# Editing a minibinder against the iron donor protein CyaY

The starting design was an 81-residue minibinder that sat with its second and third helices against the target, the iron donor protein CyaY from Acidobacteriota. All structures and binding effects described here were computed, not measured.

Target sequence: MDEQEFKSRADEALQEICEAVNEAAEDYEGFEADFSSGALAVEFDAPPAKFVVSPNTPVRQVWVSAHTRSFKLDWNAEREEFVFAETNQTLLELIEWAIGKQIGREVVL

Starting binder: GKSKEELLAEQRKYLAELKALIEAGAPVSALEEVVQLIFKAKMAFDDDYGMKGLVSDEERKESRSIFKEVMGLYKAYKASQ

Backbone model:
């Protein structure tokens, strides 16, 4: 995957997740997402927490920081998704898990 | 703790209970209690097994599919009340 395609795919994925998270936040209150400068942040009110999702262009990966862990996702062309190879979760599934764990309620994005 | 097989079976069981409550016209608060039970079973399944790479693709997809169906049914029922 070349640099331009990676940047386009990562930007699209993060924007779509930002929209999904903010739509879910209408139902669950206490968190919101912001996509700016190529990175997605999900912020929580009580207790305060912040998840960060950012592209790492040199390695063609999307990196997720949540729950004191770092997750590195690779593009899977057959699935057309960024995938966490260790668990085979898509980026969306990983963010669902992270938010649900944080708020004590399962979130469907 | 419970095995991944037990936790997945709990998720299936609580989905069936949710459907039965809907058919019975139960109050929304009863559905909410069952939704919380499914969430706890799913969270344990994810934390103890899924996030450690110990579940198959089929198991992961089933667990997510169950919860998507649960939330769809719960939201539709709430809106109809």
């Amino acid at each position: 995957m070349d640099e331009q395609e990676f940047k386009s795919r990562a930007d699209e994925a993060l924007q779509e997740i930002c929209e999904a998270v903010n739509e879910a936040a209408e139902d669950y209150e206490g968190f919101e997402a912001d996509f700016s400068s190529g990175a997605l942040a999900v912020e929580f009110d009580a207790p305060p927490a912040k998840f960060v999702v950012s592209p790492n262009t040199p390695v063609r990966q999307v990196w997720v920081s949540a729950h004191t862990r770092s997750f590195k996702l690779d593009w899977n062309a057959e699935r057309e998704e960024f995938v966490f190879a260790e668990t085979n979760q898509t980026l969306l599934e990983l963010i669902e898990w992270a938010i649900g764990k944080q708020i004590g309620r399962e979130v469907v994005l | 703790g419970k095995s991944k097989e037990e936790l997945l079976a709990e998720q299936r069981k609580y989905l069936a209970e949710l459907k039965a409550l809907i058919e019975a016209g139960a109050p929304v608060s009863a559905l909410e209690e069952v939704v919380q039970l499914i969430f706890k079973a799913k969270m344990a399944f994810d934390d103890d097994y899924g996030m450690k790479g110990l579940v198959s693709d089929e198991e992961r997809k089933e667990s997510r599919s169950i919860f998507k169906e649960v939330m769809g049914l719960y939201k539709a029922y709430k809106a109809s009340q």

On binder helix 2, Phe39 lay against the target's Gly100 and the loop from Gly104 to Glu106, while Asp46, Asp47 and Met51 gathered around target Trp97. On helix 3, Arg60 and Arg64 formed salt bridges with the target's Glu93 and Glu96, respectively, and Phe67 and Met71 rested on target Val108.

## Asp46 to Leu

Changing Asp46 to Leu in binder helix 2 was predicted to strengthen binding. The aspartate had leaned on target Trp97 with its negative charge close to target Glu106. Leucine kept the tryptophan contact without the charge, and a hydrophobic side chain probably suited the aromatic ring better. This variant became the working design.

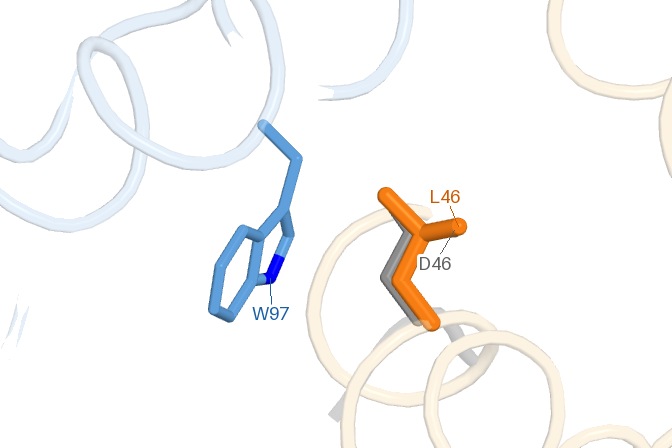
Asp46 to Leu beside target Trp97, with the old side chain gray, the new one orange and the target's residues blue. Only one of the repeated predictions is pictured each time, with dashes for its possible hydrogen bonds; the text goes by what most predictions agree on, which may be fewer bonds.

## Lys42 to Arg and Lys61 to Ile

A variant combining Lys42 to Arg with Lys61 to Ile outperformed the working design in silico. On helix 2, Lys42 had paired with target Glu106, whereas the arginine reached target Glu96. Binder Met51 also gained contact with target Leu94. Position 61, on helix 3, had no lasting target contact in either form. Both edits were carried forward, and neither could be credited alone.

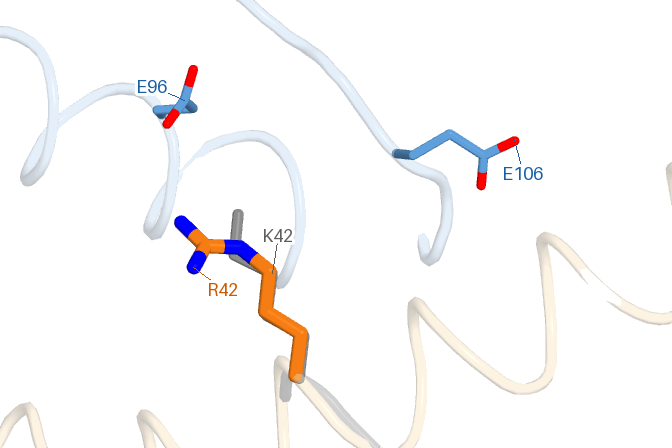
Lys42 to Arg, with target Glu96 and Glu106.

## Arg64 to Glu

Arg64 to Glu was predicted to be strongly deleterious. From helix 3, the arginine had lain against target Glu93 and formed a salt bridge with target Glu96. Glutamate put a negative charge beside those same acids, presumably turning attraction into repulsion. Arg64 stayed.

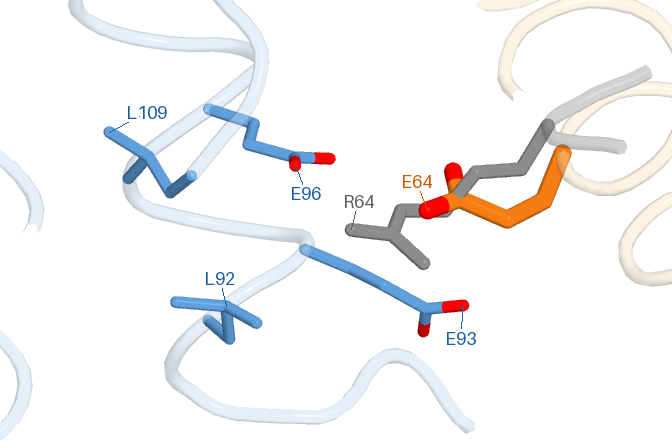
Arg64 to Glu, near target Glu93 and Glu96.

## Arg60 to Asp and Phe67 to Leu

With Arg60 to Asp and Phe67 to Leu, both on helix 3, the binder underperformed in silico by a wide margin. Arg60 had engaged the target's Asn88, Gln89 and Glu93, and Phe67 had covered target residues Glu106 to Val108. The variant could not be placed reliably on the target, so its contacts were unknown. An acid facing Glu93 was a plausible cause, but the edits were not separated, and neither was kept.

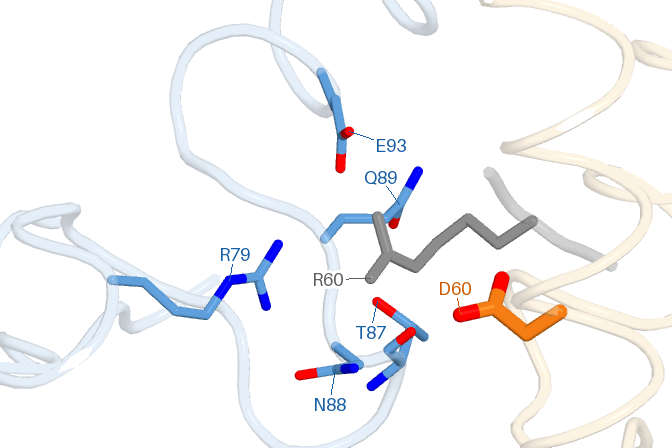
Arg60 to Asp, with target Arg79, Asn88, Gln89 and Glu93.

## Leu46 to Asp and Ser56 to Thr

Pairing Leu46 to Asp with Ser56 to Thr was predicted to weaken binding. Aspartate still touched target Trp97, but binder Asp47 lost its hydrogen bond to that residue, and binder Met51 left target Leu94. Position 56, in a binder loop, had no steady partner either way. The earlier gain from leucine alone pointed to position 46 as the likelier cause. Both edits were dropped.

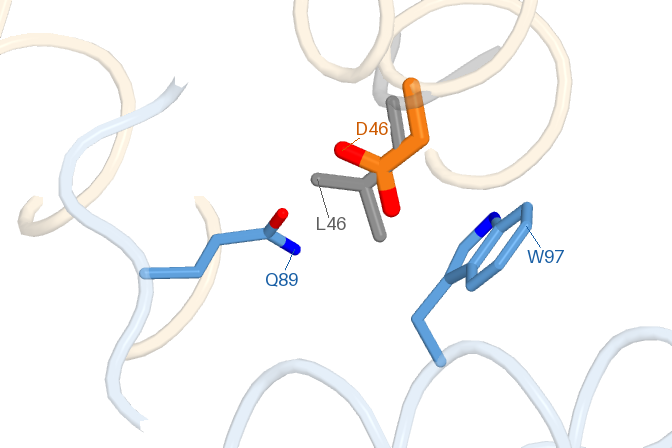
Leu46 to Asp, beside target Gln89 and Trp97.

## Gly50 to Thr

Gly50 to Thr, on helix 2, was predicted to be neutral. Glycine had only grazed target Thr87, while threonine rested against target Gln89. Elsewhere, binder Arg42 gained packing against target Glu106 and binder Met43 lost it against target Trp97, shifts that may have offset each other. The working design kept glycine.

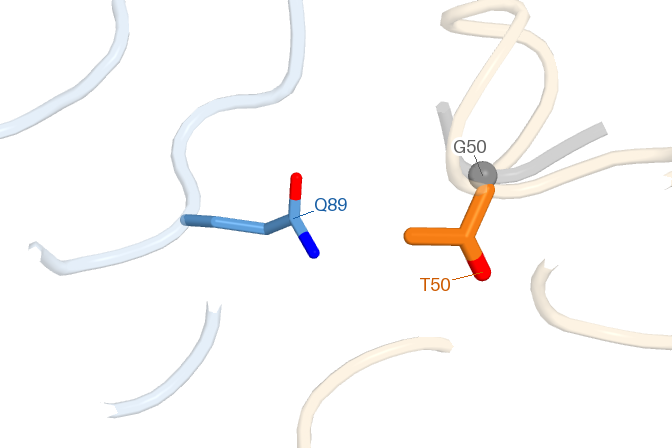
Gly50 to Thr, next to target Gln89.

## Asp47 to Phe

A large predicted weakening of binding followed the edit of Asp47 to Phe. This helix 2 aspartate had made a hydrogen bond to target Trp97 and a salt bridge to target Lys101. Phenylalanine could supply neither and found no stable contact of its own, while binder Met51 lost touch with the target's Phe71 and Leu94. The site appeared to need polar chemistry, and Asp47 remained.

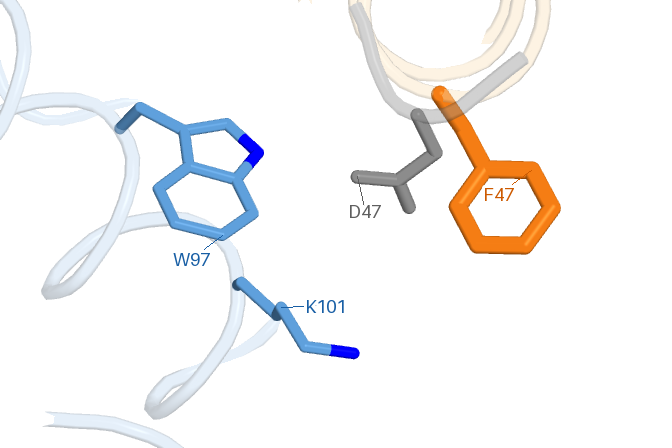
Asp47 to Phe, with target Trp97 and Lys101.

## Phe67 to Ala

Changing Phe67 to Ala was predicted to be beneficial. The ring had spanned the target's Glu106, Val107 and Val108, whereas alanine reached only Glu106. The contacts did not explain the gain, although a bulky ring may have crowded helix 3 against this loop. Ala67 joined the working design.

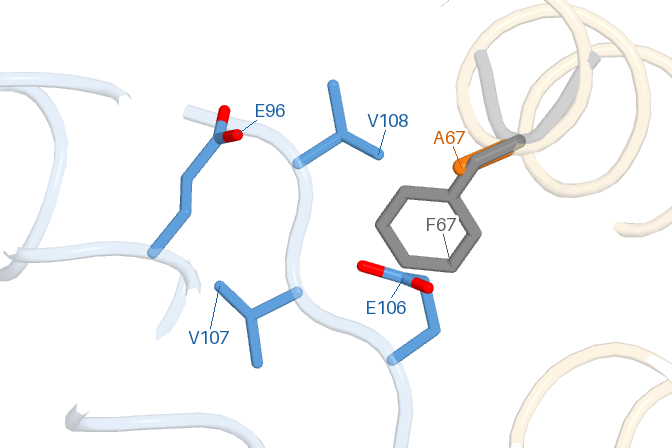
Phe67 to Ala, with target Glu106, Val107 and Val108.

## Met43 to Asp and Asp57 to Thr

The variant carrying Met43 to Asp and Asp57 to Thr greatly underperformed in silico and was set aside. On helix 2, methionine had nestled against the target's Trp97 and Lys101, but aspartate held neither. Binder Gln36 and Phe39 also lost contacts around target Gly104. On helix 3, Thr57 preserved the hydrogen bond to target Asn88, though not the packing. New contacts from binder Arg42 and Met51 did not compensate. Loosening of helix 2 probably mattered, but either edit could have contributed.

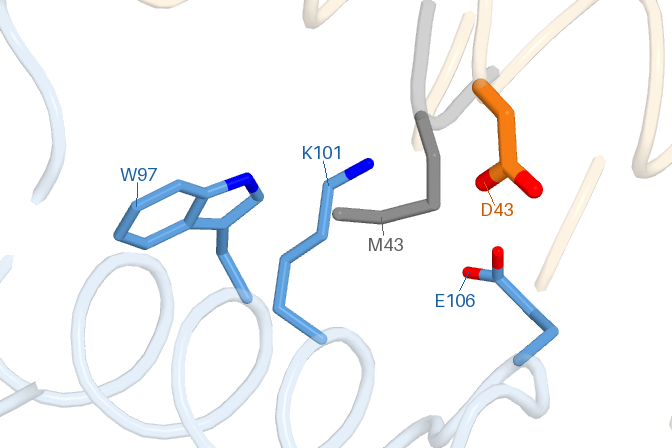
Met43 to Asp, near target Trp97, Lys101 and Glu106.

## Asp48 to Glu

Asp48 to Glu left predicted binding about the same. Although it sat next to Asp47 on binder helix 2, position 48 made no sustained target contact with either acid, so the extra length apparently had nothing to act on. The edit was not kept.

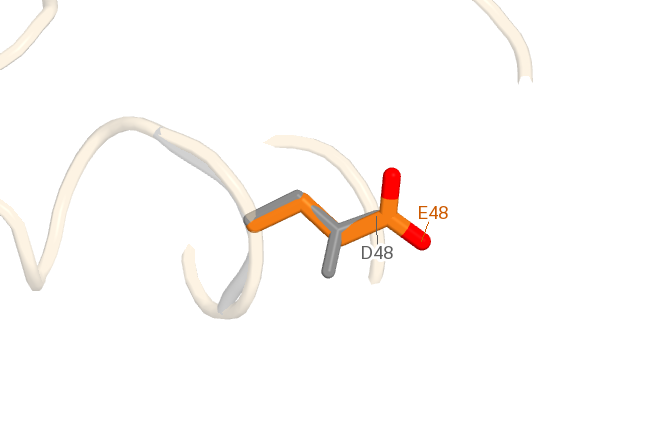
Asp48 to Glu, with no target residue near enough to draw.

## Phe39 to Tyr

The Phe39 to Tyr variant roughly matched the working design in silico. Tyrosine covered the same target patch, Gly100 and Gly104 to Glu106, and added a hydrogen bond to the Gly100 backbone. That bond may only have repaid the cost of taking a hydroxyl out of water. Phe39 was retained.

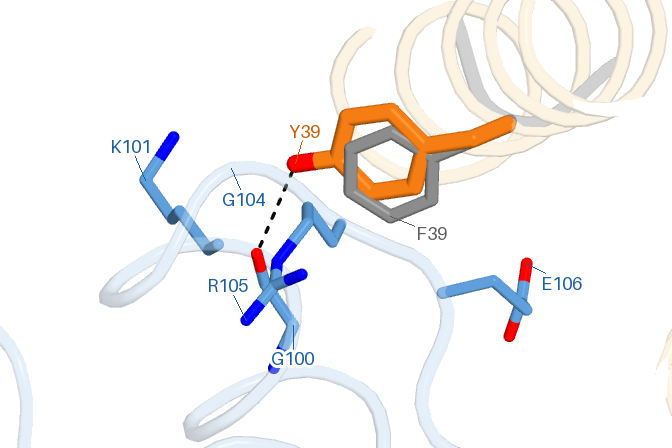
Phe39 to Tyr, with target Gly100, Gly104, Arg105 and Glu106.

## Lys68 to Gly

Lys68 to Gly, on helix 3, was predicted to be neutral. Lysine had rested on target Val108, which glycine scarcely reached, suggesting that this contact contributed little. The working design was unchanged.

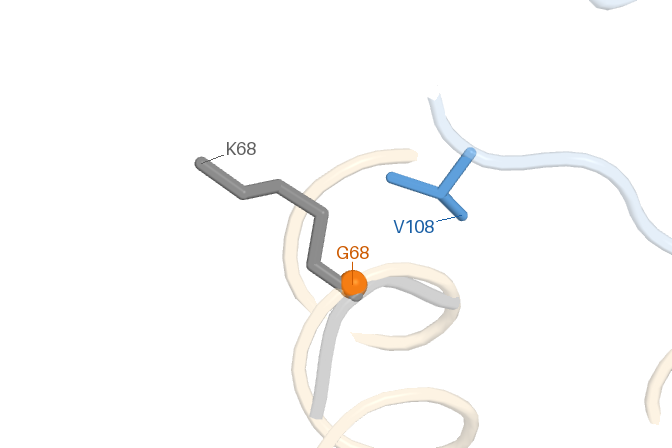
Lys68 to Gly, beside target Val108.

## Gln36 to His

Editing Gln36 to His on helix 2 made little difference to predicted binding. Glutamine had hydrogen-bonded to the backbone of target Gly104, and histidine merely brushed that residue. The bond seemed dispensable, though Gln36 stayed.

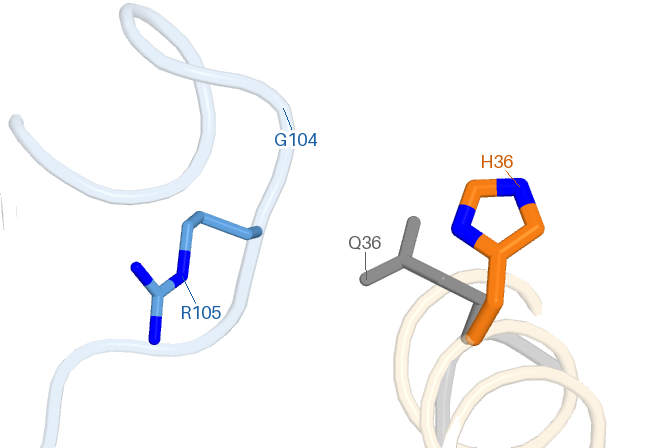
Gln36 to His, near target Gly104 and Arg105.

## Gly50 to Tyr

Gly50 to Tyr was predicted to weaken binding severely. Where glycine had hardly met the target, tyrosine pressed against its Thr87 and Gln89. Meanwhile, binder Arg60 lost its hydrogen bond to the target's Asn88 backbone and its contact with Gln89. Since threonine had been tolerated, the larger ring probably intruded on space that Arg60 needed. Glycine was kept.

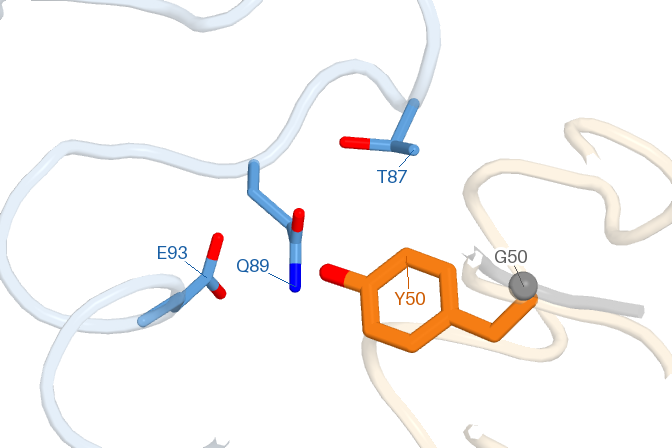
Gly50 to Tyr, with target Thr87, Gln89 and Glu93.

## Arg64 to Tyr

With Arg64 to Tyr, the binder performed on a par with the working design in silico. Tyrosine lay against the target's Glu93 and Glu96, replacing the salt bridge to Glu96 with a hydrogen bond. A positive charge thus seemed optional here, even though a negative one had been costly. The edit was not adopted.

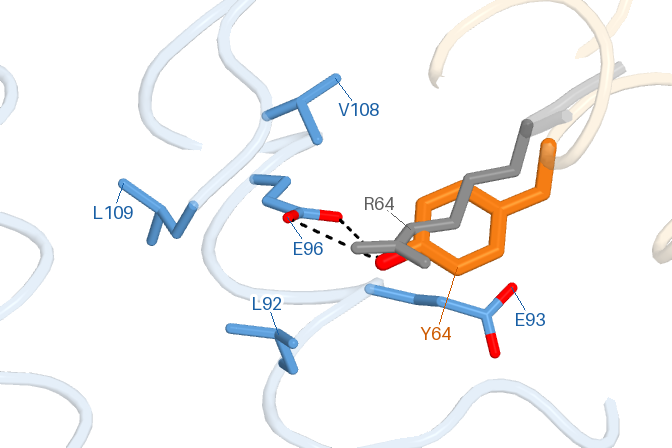
Arg64 to Tyr, alongside target Glu93 and Glu96.

## Met51 to Asn and Arg64 to Trp

Together, Met51 to Asn and Arg64 to Trp were predicted to be deleterious. Methionine had reached a hydrophobic cluster formed by the target's Phe71, Leu94 and Trp97. Of these, asparagine kept only Trp97, while adding a hydrogen bond to target Gln89. Binder Trp64 touched target Glu93 and hydrogen-bonded to target Glu96, much as the tolerated tyrosine had. That made the loss of methionine the likelier cause, without proving it. Neither edit went forward.

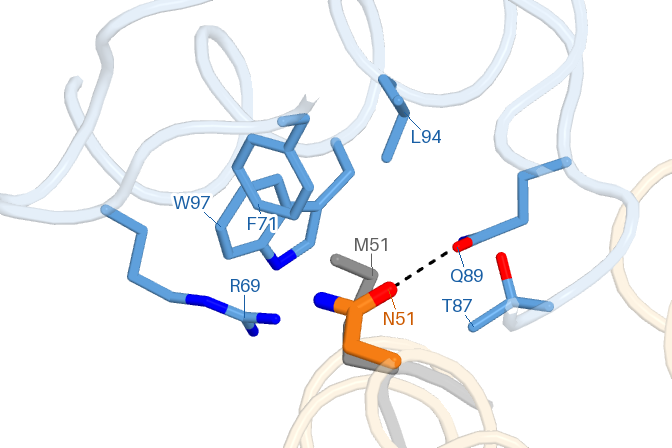
Met51 to Asn, among target Phe71, Gln89, Leu94 and Trp97.

## Arg12 to Lys and Arg42 to Lys

The combination of Arg12 to Lys and Arg42 to Lys was predicted to be neutral. Position 12, on helix 1, had no steady target partner before or after. In the working design, Arg42 by now paired with target Glu106, and lysine did likewise, also packing against it as binder Ala67 lost that contact. Either basic residue seemed adequate, and both arginines stayed.

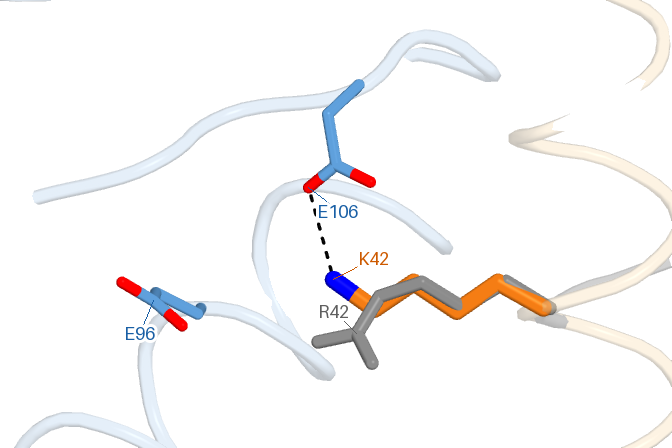
Arg42 to Lys, with target Glu96 and Glu106.

## Lys68 to Phe

Lys68 to Phe neither outperformed nor underperformed the working design in silico. The ring rested on target Val108 as lysine had. Like the glycine variant, this suggested a permissive position, and the edit was not kept.

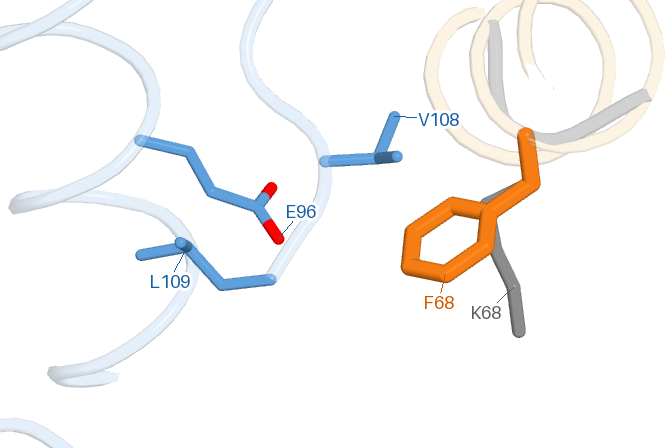
Lys68 to Phe, near target Glu96, Val108 and Leu109.

## The final design and what this target wants

The best design overall carried Lys42 to Arg, Asp46 to Leu, Lys61 to Ile and Phe67 to Ala. It far outperformed the starting design in silico, with a confidently predicted interface.

Final binder: GKSKEELLAEQRKYLAELKALIEAGAPVSALEEVVQLIFKARMAFLDDYGMKGLVSDEERIESRSIAKEVMGLYKAYKASQ

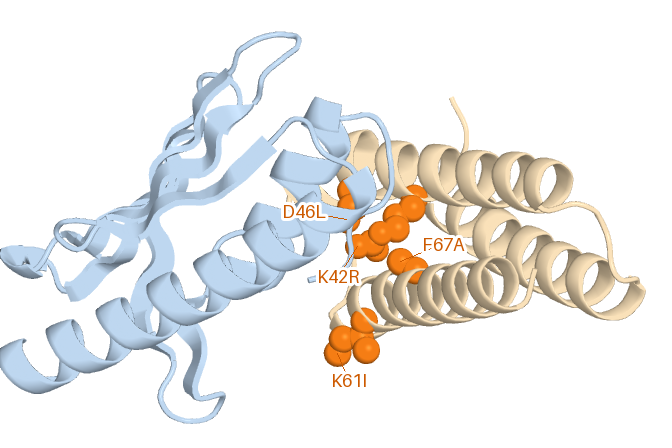
The final complex, with the target pale blue, the binder pale orange and side chains that differ from the start as orange spheres.

The predictions favored a binder whose helix 2 surrounded target Trp97, with hydrophobic Leu46 beside it and Asp47 linking it to target Lys101. Binder Met43 and Met51 appeared to supply useful nonpolar packing, and Arg60 a basic partner for target Glu93, although each was changed only alongside another edit. Elsewhere on the binder, the predictions accepted Phe or Tyr at 39, Lys or Arg at 42, and Arg or Tyr at 64. They preferred Ala to Phe at 67 and were indifferent to the edits tried at 36, 48 and 68.

They disfavored acids at binder positions 46 and 64, and probably at 43 and 60. They also argued against trading the polar contacts of Asp47 for a hydrophobic ring, or placing a large side chain at position 50, where added contact came at a neighbor's expense.